Substitutions in a minibinder directed against a Minwuia phasin

The target was a phasin from Minwuia, with the sequence: MTKTANPFADFGKMMKDMKAPMFDVDAFMTMQQKNFEAMTTANQLAMDSVRAVFERQVQIAQESVEEAQTAIKSAAEGKTKVDVDEQTTQAKAAMEKASANVRELSEMVSKSQNEIFDVLHKRMLDGIEEAKGQFKLN

The starting design was a minibinder of 63 residues: SIREFFESYRDYYKSQYENFKKAIDSFDDDFNPDLKKIALELQEFVFKFAMTYIEILMEIFDD

Predicted complex (target, then binder):
């Protein structure tokens, strides 16, 4: 069984073992809490994106089943022989719809990557400025 | 030391990322191949960004 130490728990112990540091411990700990919250938010956005893509894939599959059922019903009621030109038109439309669905899913992922980047990038810029201010003040 | 804190944080996060990869790799590819790929790509993006940020912080505090 492998133990994985929580760095926040270990940091608290480490600060107890050190002499009073020359820097603002409260500000440093607040900075680490913000880092943890930003990482948590980014992970939540990633998991929300996976859920959204899954839900959209399910919707697309349900629409495809409904379309197939409608086509089967129409063929059974009409008892029509397959027309090569109509079959070709239907196949082309199905391919275009599949391509559009792929593009939609790809755009959902790209949007999610941008949201995750924005959260992480803003936190990184803010965190670097906070660290520089703490270092300069000491 | 603060450097030791960030090194521990880096190692902890790397371990969590590797565990996440193992969990995702165990999913049935036949049911949700696109979902598995998306989950891995998004988590890898978060991981790489976090590693870069931690390295920058270690450099800032190393003085």
């Amino acid at each position: 069984m492998t133990k994985t130490a929580n760095p926040f728990a270990d940091f608290g112990k480490m600060m107890k073992d050190m002499k009073a540091p020359m820097f603002d411990v409260d500000a440093f700990m607040t900075m680490q809490q913000k880092n943890f919250e930003a990482m948590t938010t980014a992970n939540q956005l990633a998991m929300d994106s996976v859920r959204a893509v899954f839900e959209r894939q399910v919707q697309i599959a349900q629409e495809s089943v409904e379309e197939a059922q409608t086509a089967i019903k129409s063929a059974a009621e009409g008892k029509t022989k397959v027309d090569v030109d109509e079959q070709t038109t239907q196949a082309k439309a199905a391919m275009e719809k599949a391509s559009a669905n792929v593009r939609e899913l790809s755009e959902m992922v790209s949007k999610s990557q941008n949201e995750i980047f924005d959260v992480l990038h803003k936190r990184m810029l803010d965190g670097i400025e906070e660290a520089k201010g703490q270092f300069k003040l000491n | 030391s603060i450097r030791e804190f960030f090194e521990s944080y880096r190692d902890y996060y790397k371990s969590q990322y590797e565990n996440f990869k193992k969990a995702i790799d165990s999913f049935d590819d036949d049911f949700n191949p696109d979902l598995k790929k998306i989950a891995l790509e998004l988590q890898e993006f978060v991981f790489k960004f976090a590693m870069t940020y931690i390295e920058i912080l270690m450099e800032i505090f190393d003085d």

The site was a largely helical, hydrophobic surface. The binder's first helix met an aromatic patch formed by target F11, F23 and F28. Its second helix lay along two stretches of the target, M31 to F54 and V109 to A131, with binder Y53 hydrogen-bonded to target N35. All structures, and all judgments of whether binding rose, fell or held, were computed rather than measured. Each design was made from, and compared with, the best one so far, termed the template.

(1) L42A+F49Y, both in the second helix, was predicted to impair binding. In the template, binder L42 rested against target A46, and F49 against target L120, H121 and M124. The variant could not be placed reliably on the target. Either lost nonpolar bulk or a hydroxyl in greasy surroundings may have been responsible, and the starting design remained the template.

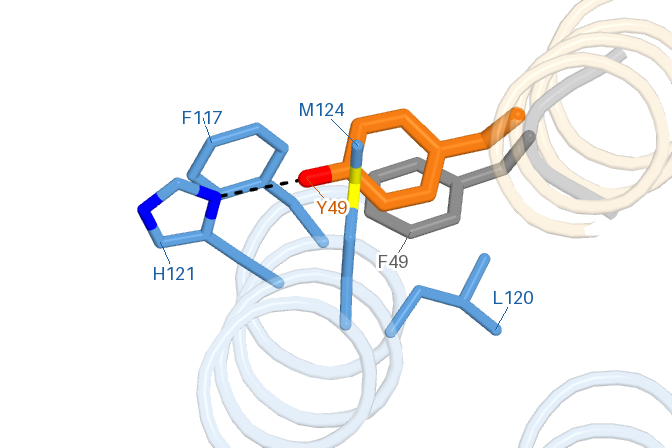
The F49Y substitution, with the old side chain in gray, the new one in orange, and target F117, L120, H121 and M124 in blue. These views use one predicted model apiece and draw its polar contacts as dashes; the text follows the consensus of the predictions, so the two can differ.

(2) For F49V alone, the predicted effect was strongly negative. No dependable model of the complex emerged. Valine is hydrophobic but short and branched near the backbone, so it probably could not reach the surface around target L120, H121 and M124 that phenylalanine had covered.

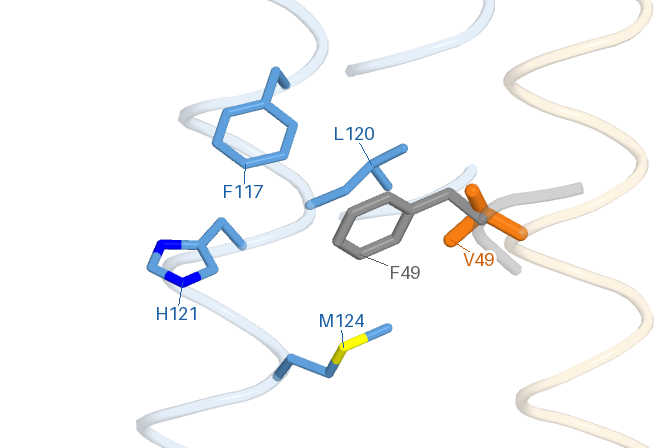
F49V beside target F117, L120, H121 and M124.

(3) F5D, in the first helix, was predicted to be deleterious. Binder F5 had nestled among target F11, F28 and Q32, whereas the variant's binding mode was uncertain. A short, charged aspartate is costly to remove from water and was presumably a poor partner for these aromatic rings.

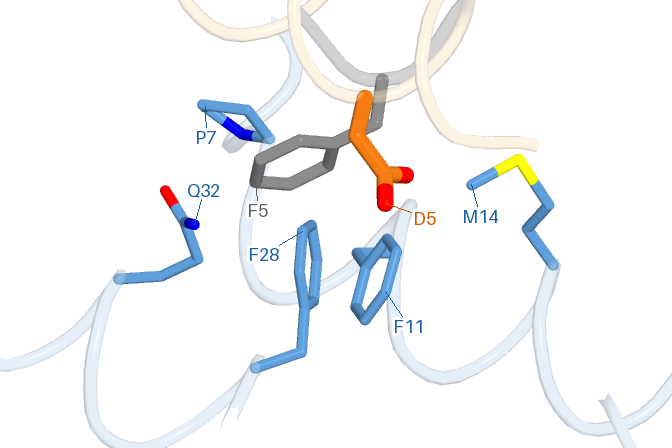
F5D laid onto the template's pose, with target P7, F11, M14, F28 and Q32.

(4) F49M was predicted to improve binding, and this design became the template. Methionine kept the contacts with target L120 and H121 and exchanged M124 for F117, while binder I54 newly met target M39. Its long, flexible, nonpolar chain may have followed this surface better than a rigid ring, while supplying the reach that valine lacked.

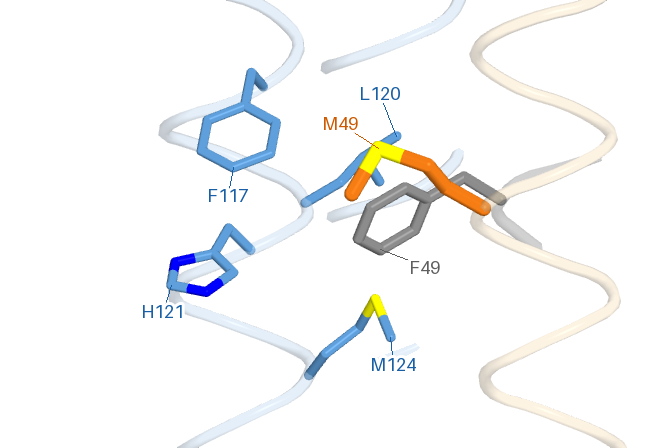
F49M among target F117, L120, H121 and M124.

(5) Y13Q, in the first helix, was predicted to be neutral and was not retained. Tyrosine had leaned on target M39, which glutamine only grazed. Elsewhere, binder F31 gained a contact with target F54, and binder F20 lost its contact with target M47. These shifts may have offset one another, or the ring may have contributed little.

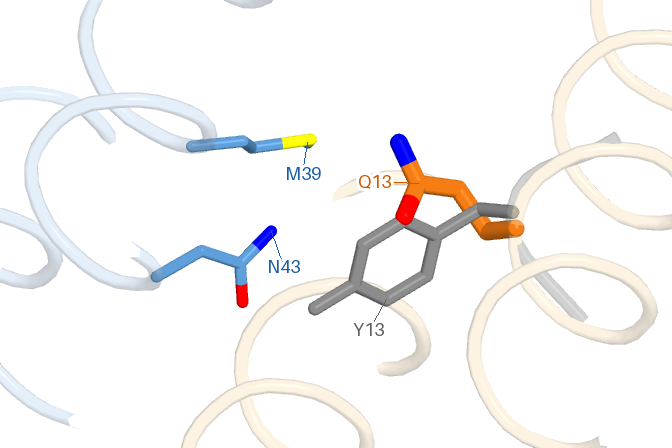
Y13Q with target M39 and N43.

(6) L42V was predicted to diminish binding sharply. Leucine had covered target A46, but the valine variant had no well-defined placement. Because alanine projects so little from a helix, the opposing binder residue probably needed leucine's length, a reading also consistent with design 1.

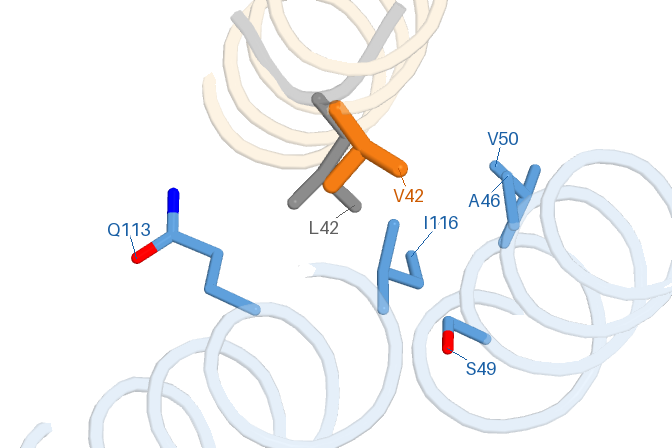
L42V facing target A46, S49, V50, Q113 and I116.

(7) With F5I, the predicted effect was large and negative. In this template, binder F5 engaged target F8, F11, F28 and Q32; isoleucine reached only F11, and binder L57 also parted from target M31. Hydrophobicity alone seemed insufficient in a patch that a broad, flat ring could span.

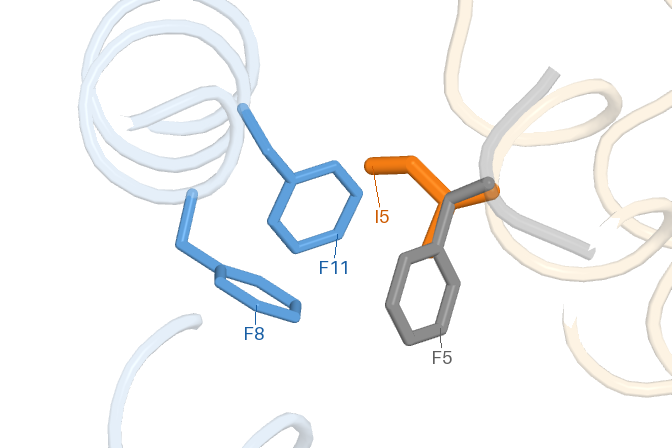
F5I near target F8 and F11, with the old binder laid onto the new pose.

(8) L35I, near the start of the second helix, was predicted to leave binding about the same, so leucine stayed. Isoleucine preserved the contacts with target V53 and F54 but gave up V50. This nonpolar patch apparently tolerated different branching in a side chain of equal size.

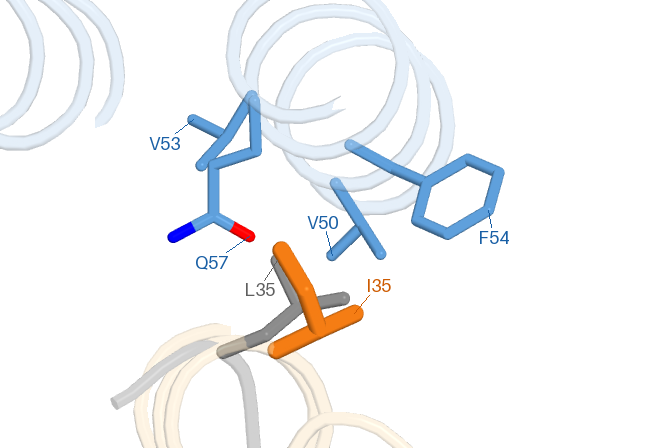
L35I beside target V50, V53, F54 and Q57.

(9) F5Y was predicted to impair binding severely. Phenylalanine's fit against target F8, F11, F28 and Q32 gave way to a complex that could not be modelled with confidence. Tyrosine adds only a hydroxyl, which suggested that the patch lacked either the room or a hydrogen-bond partner for it.

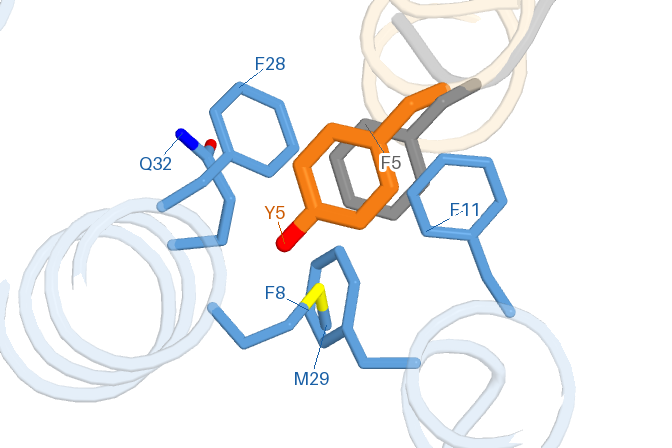
F5Y superimposed on the template's pose, with target F8, F11, F28, M29 and Q32.

(10) F27L, in the loop between the binder's helices, was predicted to boost binding and joined F49M in the template. Neither side chain touched the target consistently, although the distant binder F61 gained a contact with target Q134. The local contacts did not explain the result; an indirect effect on the arrangement of the helices was one possibility.

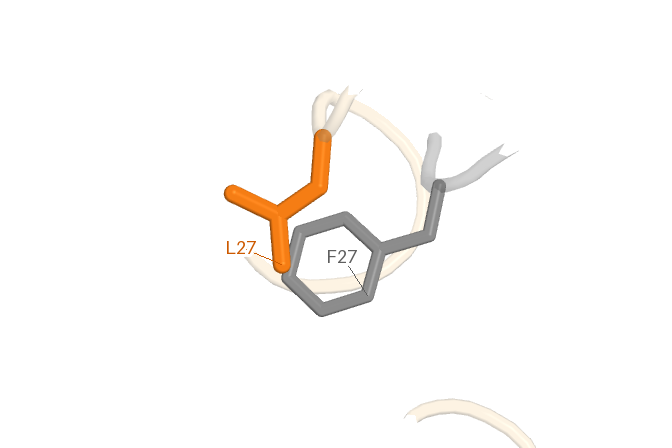
F27L, with no target residue close enough to be drawn.

(11) F5V+L42N, one substitution in each helix, was predicted to be highly deleterious. Valine kept target F11 but lost F28 and Q32. Leucine had sat against target A46, S112 and Q113, whereas asparagine merely brushed S49, S112 and Q113. Binder F6, V46 and F61 also lost contact with target Q32, I116 and Q134, respectively. Nonpolar packing appeared to weaken at both substituted positions, but their effects could not be separated.

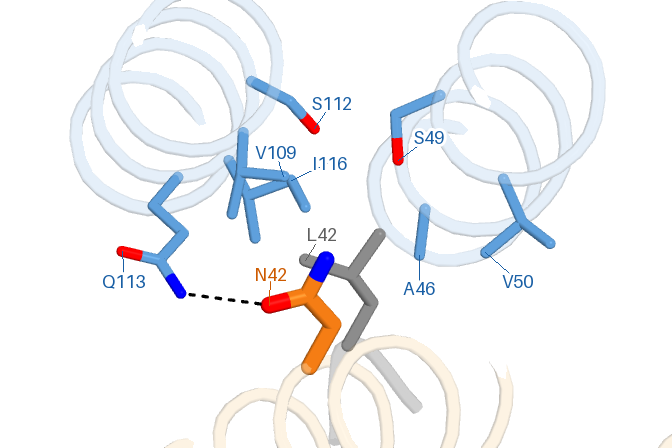
L42N with target A46, S49, V50, V109, S112, Q113 and I116.

(12) For Y9E+F61Y, in the first and second helices respectively, the predicted effect was positive, and both entered the template. Binder position 9 moved from target M39 to F8. Y61 kept the ring's contacts with target F28, M31, A131 and F135 and now formed a hydrogen bond to Q134. Binder Y12 and M49 picked up target F8 and H121, respectively, while binder F6 lost target Q32. Either closer engagement of target F8 or the hydrogen bond could have helped; this design alone did not distinguish them.

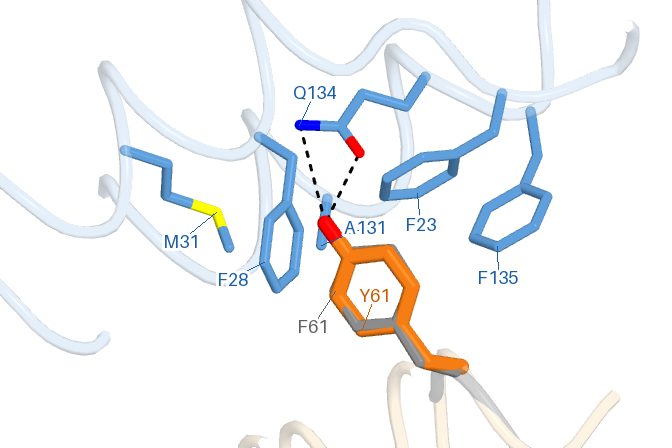
F61Y among target F23, F28, M31, A131, Q134 and F135.

(13) V46I, midway along the second helix, had no appreciable predicted effect and was not adopted. The larger side chain added target M39 and L120 to valine's partners, A42 and I116. Binder I2 reached target F11 and binder Q43 hydrogen-bonded to target N43, but binder A39 lost target V50. There seemed to be room for an extra carbon, with little to gain from filling it.

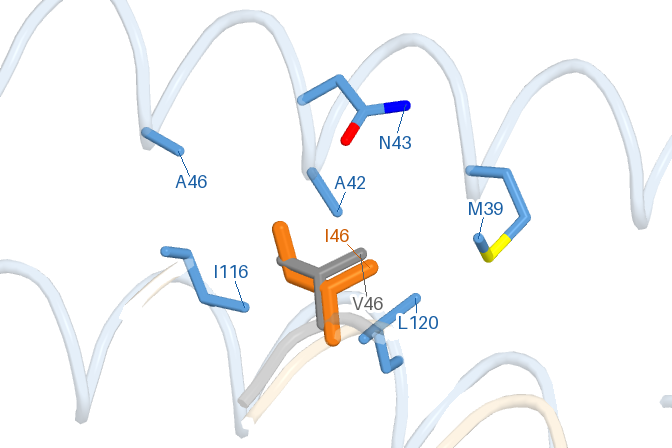
V46I with target M39, A42, N43, A46, I116 and L120.

(14) L35Y was predicted to diminish binding greatly. Tyrosine still met target V50 and F54 but no longer V53. Farther away, binder Y12 lost target F8 and binder Y61 gained target F23. Since isoleucine had been tolerated, the bulkier ring or its polar tip may have suited this patch poorly and shifted the binder.

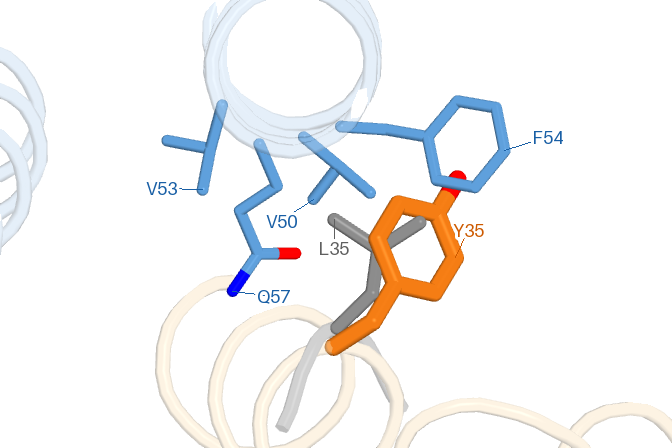
L35Y next to target V50, V53, F54 and Q57.

(15) E9Q was predicted to be neutral, and the template kept glutamate. Glutamine maintained the contact with target F8 and added a hydrogen bond to target Q32. The negative charge therefore appeared dispensable, and the new bond brought no evident net advantage.

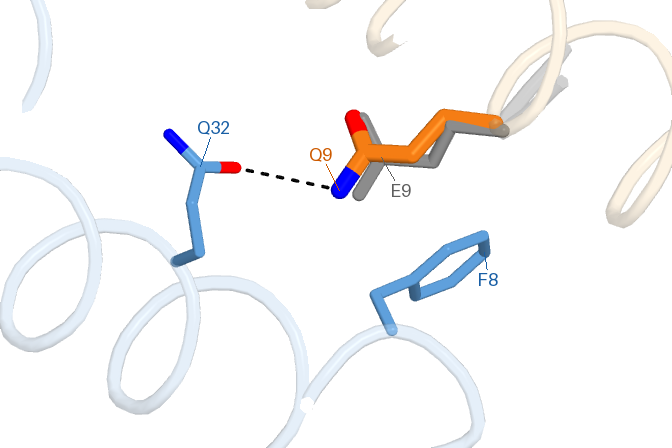
E9Q with target F8 and Q32.

(16) Y61F, which restored the starting residue, was predicted to preserve binding, and the template was left unchanged. Phenylalanine lay against target F28, M31, A131 and F135 and still touched Q134, without the hydrogen bond. Because this design kept Y9E without F61Y, it pointed to the replacement of binder Y9 as the likelier source of the gain in design 12.

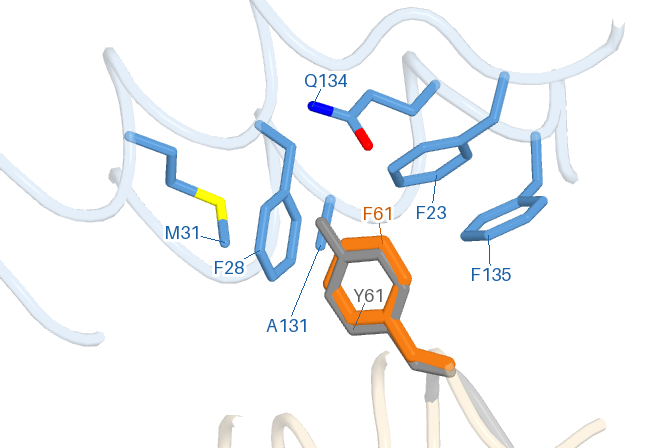
Y61F beside target F23, F28, M31, A131, Q134 and F135.

The best design overall was design 12, carrying Y9E+F27L+F49M+F61Y. Together these substitutions were predicted to improve binding greatly over the start, and the interface was modelled with confidence. Its sequence was: SIREFFESERDYYKSQYENFKKAIDSLDDDFNPDLKKIALELQEFVFKMAMTYIEILMEIYDD

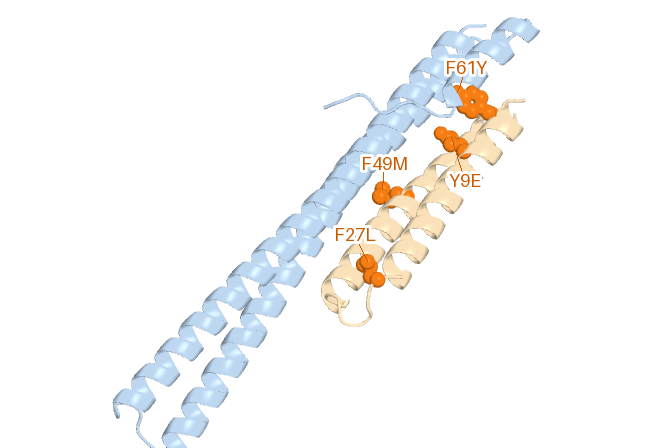
The final complex, with the target in pale blue, the binder in pale orange, and the side chains that differ from the start as orange spheres.

Taken together, the predictions favored a binder whose nonpolar side chains matched this target in shape and length. The sensitive binder positions called for phenylalanine at 5, against the aromatic patch; leucine or isoleucine at 35, against target V53 and F54; leucine at 42, over target A46; and methionine at 49, against target F117, L120 and H121. Leucine was preferred at loop position 27, and there was latitude for glutamate or glutamine at 9, valine or isoleucine at 46, and phenylalanine or tyrosine at 61. Binder Y53 retained its hydrogen bond to target N35 but was never varied. The predictions argued against smaller, charged or hydroxyl-bearing residues at 5, tyrosine at 35, and short or polar residues at 42 and 49, although the polar ones at those two positions were tested only in double substitutions. Additional contacts or hydrogen bonds did not by themselves ensure better predicted binding.